Side-chain edits in a minibinder against a putative phosphoglycolate phosphatase

The starting design is a 64-residue helical minibinder that rests its second and third helices and its C-terminal tail on a putative phosphoglycolate phosphatase from Pseudomonadota. All structures and binding effects described here are computed, not measured.

Target: MPKGVLFDLDGTLLDSAPDFVASLDNLLTKHNRPKLDPEIIRSHVSDGSWKLTSLAFNIDISDEKCSALREELLEEYESNLLKHGGAFDGIEEMLALLEKDDIPYGIVTNKPLRFAEPILINEPVFQNCKTLICPDHLDAIKPNPEGILRGCKDLGIHPTECVYVGDHAKDIEAGINAGTQVVGCYFGYSLQADDSGEHILGANHPDELYELIKKL

Starting design: MSLYEAARRFRDENPSPYADRLLRLAEAYEREGDPVLLRAILRLAKRYARYREKGLNHNAEEDF

Co-folded model of the target and the binder:
């Protein structure tokens, strides 16, 4: 049984895709452009805001108008935090089981503090989170292990006593580089069983996470 | 002073990836005059000023 857990946010604890869809829909409407199929938007969530903007407006990422429209998208997203998204079903129960076992948890995310902090403040499911590590706090983001190492320090544990949980190949790499155990989230946005070239221990549904974490 | 000249002076006094991006947007705005570029410059400048005031790392430009 681990002494602490660190989680990615988007695609792990938080289903943020509906808020990205709403944000891009609003932006496209403001610019008199047709909306994209939500499935297309969801399939590119892990590719990021630059790719989403480039795709939606059919402009090259190197075009400064792409940069400018991306700033509008980020503003839309800031206005839409938790309007349609929220914790994945099963996450609240999983975190309650960790709390019952006195296993502290934190969040290590590549999501900027300006988005992550309001989410933590306004989502009661995360009320017992012990630390939030965002790019704003770091010299290097995942797959660099810096954030995970800092999160372990904040929890008062060694990396070998920690499980890192995420939905992206860079999460798995960051956890391995930090010396933690790792658990993948296949229910998220990016990680697929064949992406790593290995069988990564992982959950297909959030309600599987507690038992997987508990065994490590 | 043009928006480009202001952005260049700011970048020279405050080198950072944000300042470089402000300058590129200002340069594009001077060329094209598109209001979308002007609005982005203002948004980015305000966000950068907030980050400096709070002592936060400007790497917060990474993805949502």
């Amino acid at each position: 049984m681990p002494k602490g857990v660190l989680f990615d946010l988007d695609g792990t604890l938080l289903d943020s895709a509906p808020d990205f869809v709403a944000s891009l829909d609003n932006l496209l409407t403001k610019h008199n452009r047709p909306k994209l199929d939500p499935e297309i938007i969801r399939s590119h969530v892990s590719d990021g805001s630059w790719k989403l903007t480039s795709l939606a407006f059919n402009i090259d990422i190197s075009d400064e108008k792409c940069s400018a429209l991306r700033e509008e998208l980020l503003e839309e997203y800031e206005s839409n935090l938790l309007k349609h998204g929220g914790a994945f079903d099963g996450i609240e129960e999983m975190l309650a089981l960790l709390e019952k076992d006195d296993i502290p948890y934190g969040i290590v995310t590549n999501k900027p503090l300006r988005f992550a902090e309001p989410i933590l403040i306004n989502e009661p499911v995360f009320q017992n989170c012990k630390t939030l590590i965002c790019p704003d706090h770091l010299d290097a983001i995942k797959p660099n292990p810096e954030g995970i190492l800092r999160g372990c320090k904040d929890l008062g544990i060694h990396p070998t006593e920690c499980v890192y949980v995420g939905d992206h190949a860079k999460d798995i790499e960051a956890g391995i580089n930090a010396g933690t155990q790792v658990v993948g989230c296949y229910f998220g946005y990016s990680l697929q069983a064949d992406d790593s070239g290995e069988h990564i221990l992982g959950a297909n549904h959030p309600d599987e996470l507690y038992e997987l974490i508990k065994k490590l | 002073m043009s928006l480009y000249e202001a952005a260049r002076r700011f970048r020279d006094e405050n080198p950072s990836p944000y300042a470089d991006r402000l300058l590129r947007l200002a340069e594009a705005y001077e060329r094209e005059g598109d209001p979308v570029l002007l609005r982005a410059i203002l948004r980015l400048a305000k966000r950068y000023a907030r980050y400096r005031e709070k002592g936060l790392n400007h790497n917060a430009e990474e993805d949502f």

The binder's helices meet an acidic target helix, with binder Arg24 pairing with Glu64, Arg21 and Arg47 with Glu71, and Arg43 with Glu75. At the tail's end, binder Phe64 nestles among target Phe20, Leu74, Tyr77 and Phe115. Each mutant is compared with the parent sequence, the best design up to that point.

The R24Y+F64Y mutant's predicted binding parallels that of the parent sequence. Binder Tyr24 replaces a salt bridge to target Glu64 with hydrogen bonds. Binder Tyr64 stays against target Phe20, Leu74 and Phe115 and hydrogen-bonds to Lys111. Similar interactions seem to stand in for the old ones, and neither edit is kept.

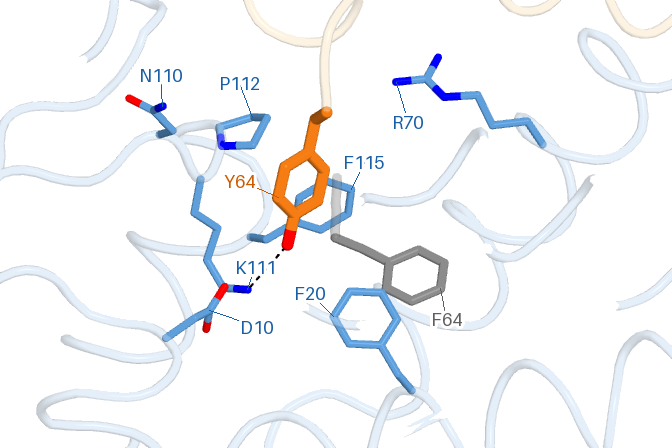
F64Y near target Phe20, Lys111 and Phe115, with the old binder laid onto the new pose (old side chain gray, new orange, target residues blue). These views use one predicted model apiece and draw its polar contacts as dashes; the description keeps to bonds found in a majority of the models.

R43L+H58V is expected to strengthen the complex greatly. Binder Leu43 gives up the salt bridge to target Glu75 but still lies against Glu71 and Glu75, perhaps suiting the nonpolar stems of their side chains. Binder position 58 makes no lasting contact before or after, while binder Tyr51 gains a hydrogen bond to target Asp136. The edits share the credit and both enter the parent sequence.

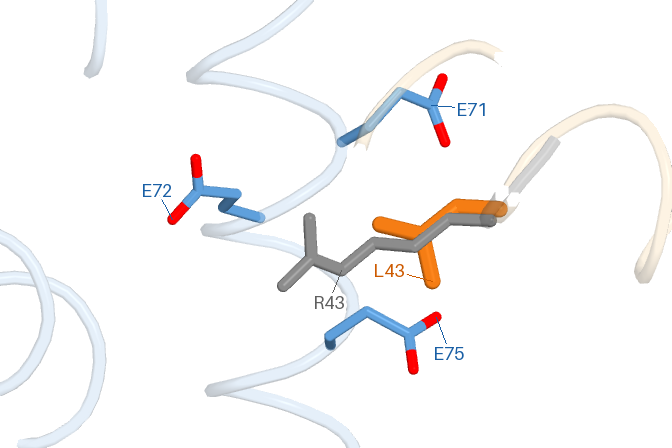
R43L beside target Glu71, Glu72 and Glu75.

It would seem that V36R+L43I leaves predicted affinity far lower. Binder Val36 covers target Ala68 and Leu69 in the parent sequence, but the mutant cannot be placed reliably. Arginine may fit poorly so near target Lys65, or β-branched isoleucine may suit the binder's helix less than leucine.

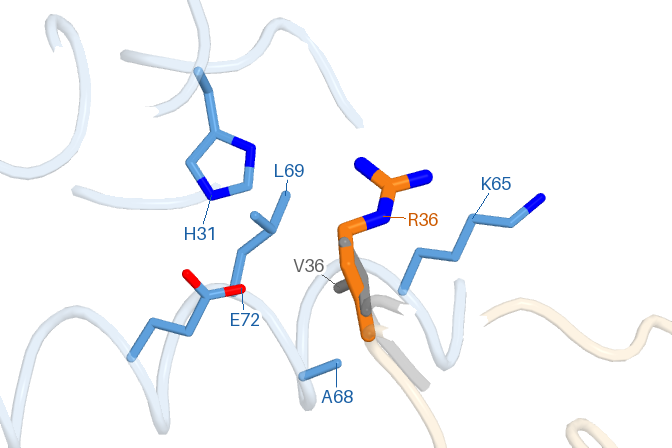
V36R with target Lys65, Ala68, Leu69 and Glu72.

By the model's reckoning, R47V+R50G is a much weaker binder than the parent sequence. Binder Val47 cannot form arginine's salt bridge to target Glu71, and Gly50 loses the contact with target Arg114. Removing positive charge near Arg114 apparently does not compensate, and glycine may also loosen the third helix.

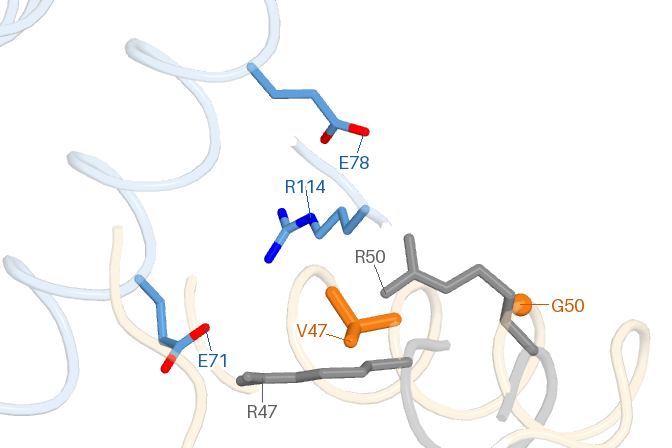
R47V and R50G with target Glu71, Glu78 and Arg114.

A40F+F64D brings a large predicted loss of affinity. The mutant's placement is uncertain, so only the old contacts offer clues. Binder Ala40 sits against target Ala68 and Glu71, probably with little room for a ring, and aspartate would put a charge in the largely hydrophobic site of binder Phe64.

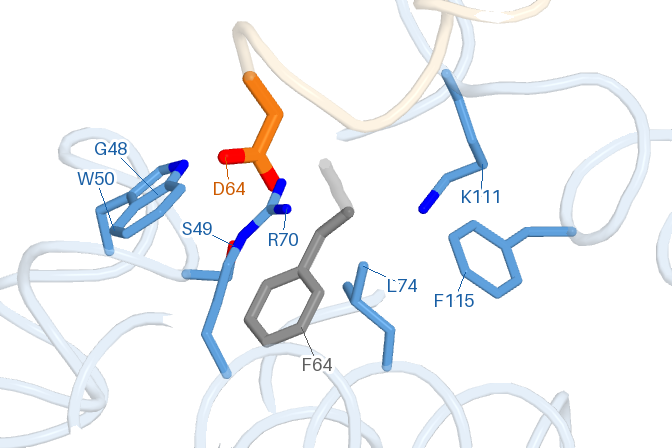
F64D laid onto the earlier design's pose, near target Ser49, Leu74, Lys111 and Phe115.

The R21D+V36W mutant's predicted binding falls far short of the parent sequence's. No dependable binding mode emerges. Binder Arg21 normally contacts target Trp50, Ser67 and Glu71, the last of which could repel an aspartate. Tryptophan may also be too bulky for binder Val36's seat on target Ala68 and Leu69.

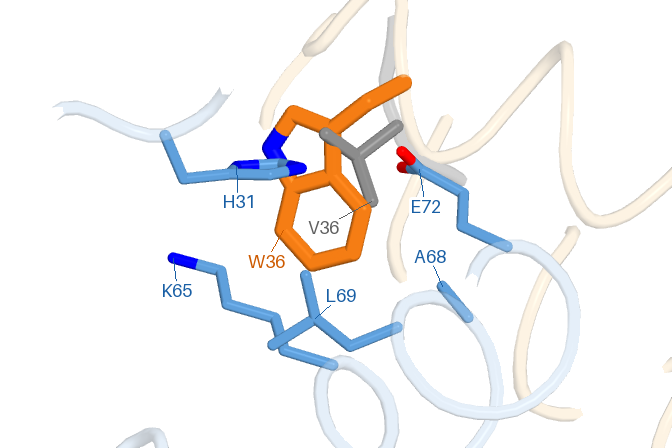
V36W with target Lys65, Ala68, Leu69 and Glu72.

Y51F+E61R is expected to weaken the complex. Binder Phe51 lacks the hydroxyl for a hydrogen bond to target Asp136. Binder Arg61 loses glutamate's salt bridge to target Arg70 and only grazes Pro135 and Ile141. Either lost polar link could account for the decline.

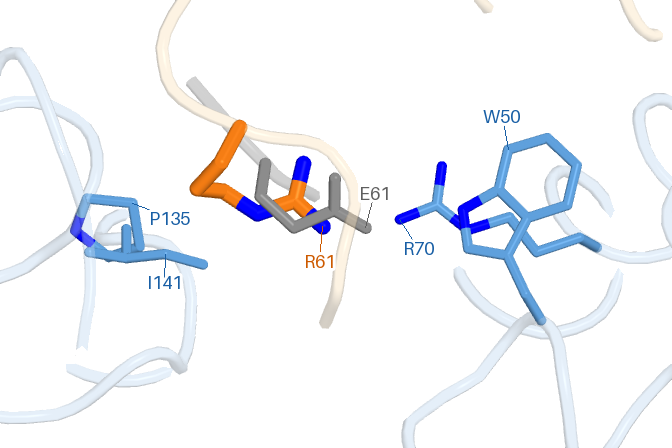
E61R with target Trp50, Arg70, Pro135 and Ile141.

R21D+L44Y appears to leave predicted affinity much lower. Binder Tyr44 meets target Glu71 more fully than leucine does, but binder Asp21 loses arginine's hold on target Trp50, Ser67 and Glu71. This second setback with Asp21 suggests that acid is unwelcome here, although neither mutant isolates it.

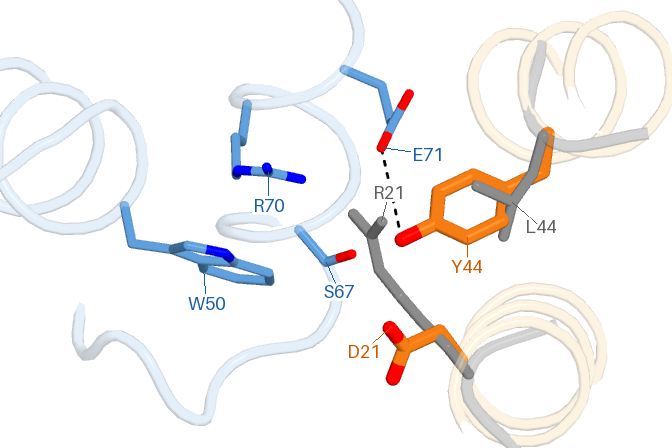
R21D and L44Y with target Trp50, Ser67, Arg70 and Glu71.

As modelled, L37N+A40S binds far more weakly than the parent sequence. Its position on the target is unresolved. Binder Leu37 ordinarily lies against target Glu64 and Lys65, and binder Ala40 against Ala68 and Glu71. Making both polar plausibly spoils a close nonpolar fit between the helices.

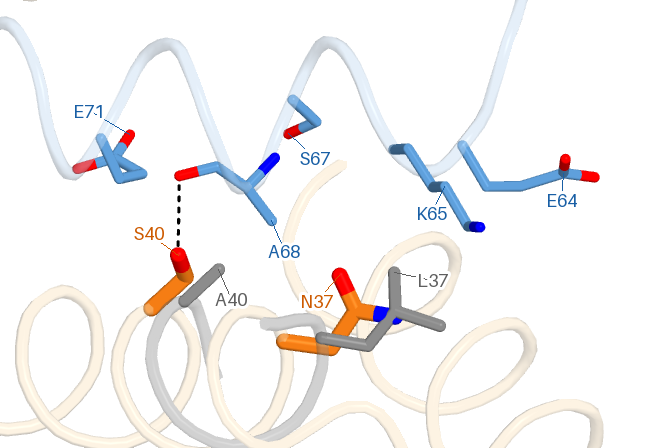
L37N and A40S with target Glu64, Lys65, Ala68 and Glu71.

For A28F+L44A, the prediction is a steep drop in affinity. Again no reliable arrangement is found. Phenylalanine may crowd target Glu64, which binder Ala28 adjoins. Binder Leu44 only brushes target Glu71, so any cost of shortening it may lie within the binder's own fold.

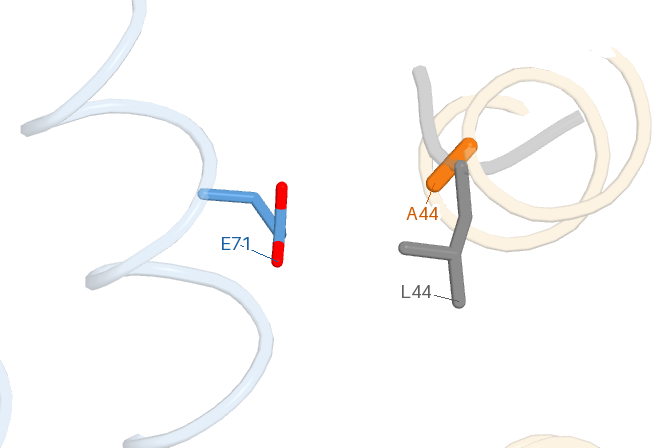
L44A laid onto the earlier design's pose, beside target Glu71.

The R21T+D63V mutant's predicted binding roughly matches that of the parent sequence. Binder Thr21 retains only a faint contact with target Ser67, and binder Val63 trades hydrogen bonds to target Ser49 for contact with Ile141. Arg21 is thus replaceable in this pairing, though one edit could mask the other. Neither is kept.

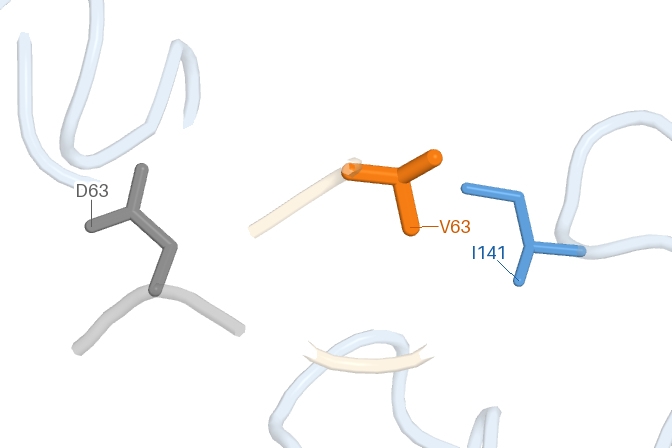
D63V beside target Ile141, with the old binder laid onto the new pose.

L43Q+Y51L is expected to make the complex weaker. Binder Gln43 hydrogen-bonds to target Glu75 but loses leucine's contact with Glu71, and binder Leu51 cannot hydrogen-bond to target Asp136. That bond is missing from both position 51 mutants, hinting that it matters.

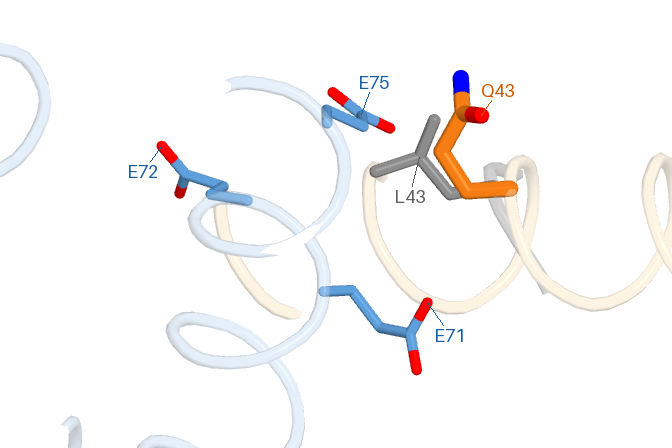
L43Q with target Glu71, Glu72 and Glu75.

It would seem that Y18L+I41V leaves predicted affinity higher. Neither binder position touches the target consistently, before or after. Elsewhere, binder Leu25 gains contact with target Glu64 and binder Leu56 with target Leu113. The contacts give no direct explanation, though the helices may settle differently. Both edits join the parent sequence.

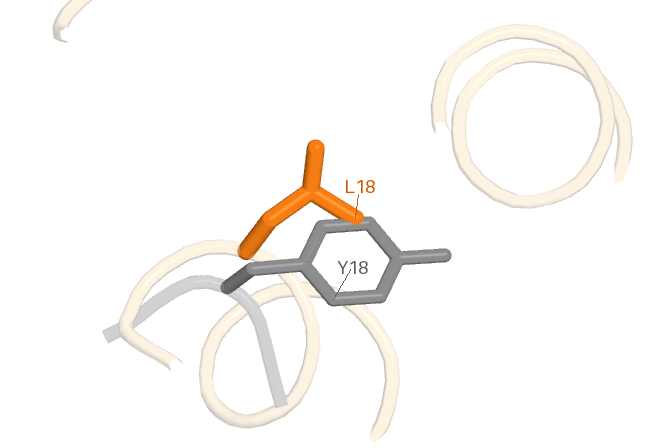
Y18L, with no target residue close enough to be drawn.

By the model's reckoning, P17E+D63N is a much stronger binder than the parent sequence. Binder position 17 stays clear of the target, while binder Asn63 gives up aspartate's contacts with target Gly48 and Ser49 and only skims Arg70. Binder Glu61 gains a salt bridge to target Arg114, and binder Asn57 gains contact with target Asp136. A reseated tail may explain the gain, which cannot be assigned to one edit. Both are carried forward.

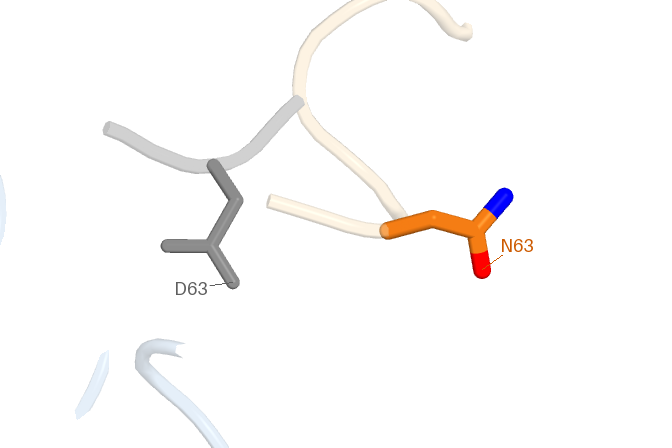
D63N, with the old binder laid onto the new pose and no target residue close enough to be drawn.

V36E+A40V leaves predicted affinity about level. Binder Glu36 loses valine's contacts with target Lys65, Ala68 and Leu69 and approaches the like charge of Glu72. Binder Val40 keeps target Ala68 and also reaches Glu71, possibly offsetting that loss. The parent sequence stands.

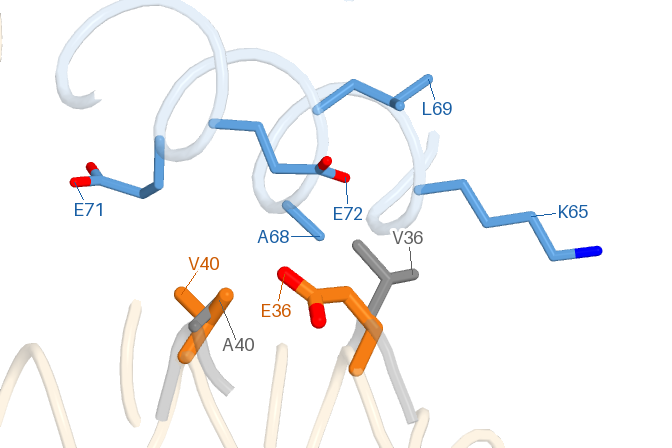
V36E and A40V with target Lys65, Ala68, Leu69, Glu71 and Glu72.

The best design overall is R43L+H58V+Y18L+I41V+P17E+D63N, which has a confidently modelled interface and is predicted to bind far better than the starting design.

Final design: MSLYEAARRFRDENPSELADRLLRLAEAYEREGDPVLLRAVLLLAKRYARYREKGLNVNAEENF

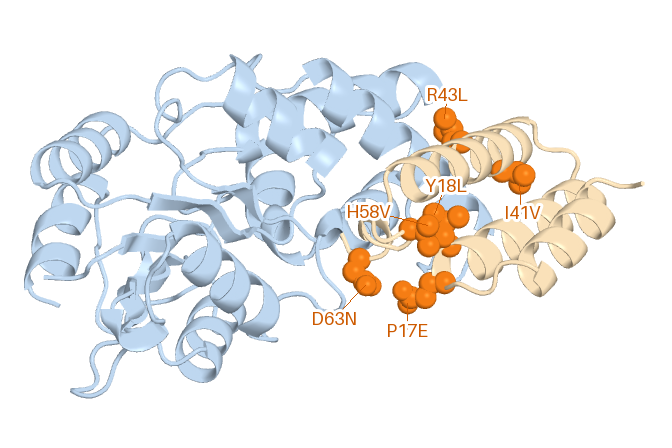
The final complex, with the target pale blue, the binder pale orange and side chains that differ from the start as orange spheres.

Because every mutant combines edits, preferences at single positions remain inferences. Against the target's acidic helix, the predictions favor a compact nonpolar binder face of Ala28, Val36, Leu37, alanine or valine at 40, Leu43 and Leu44. Around it, binder Arg24 pairs with target Glu64, and binder Arg21 and Arg47 with target Glu71, although positions 21, 24 and 36 each tolerate a substitution in some pairing.

Toward the binder's C-terminus, the predictions favor a hydrogen-bond donor at 51 for target Asp136, an acid at 61 for target Arg70 or Arg114, neutral asparagine at 63, and an aromatic ring at 64 for the site around target Phe20 and Phe115. They also favor the substitutions at binder positions 17, 18, 41 and 58, away from steady target contact. They disfavor mutants with aspartate at binder position 21 or 64, large side chains at 28, 36 or 40, polar residues at both 37 and 40, or both Arg47 and Arg50 removed.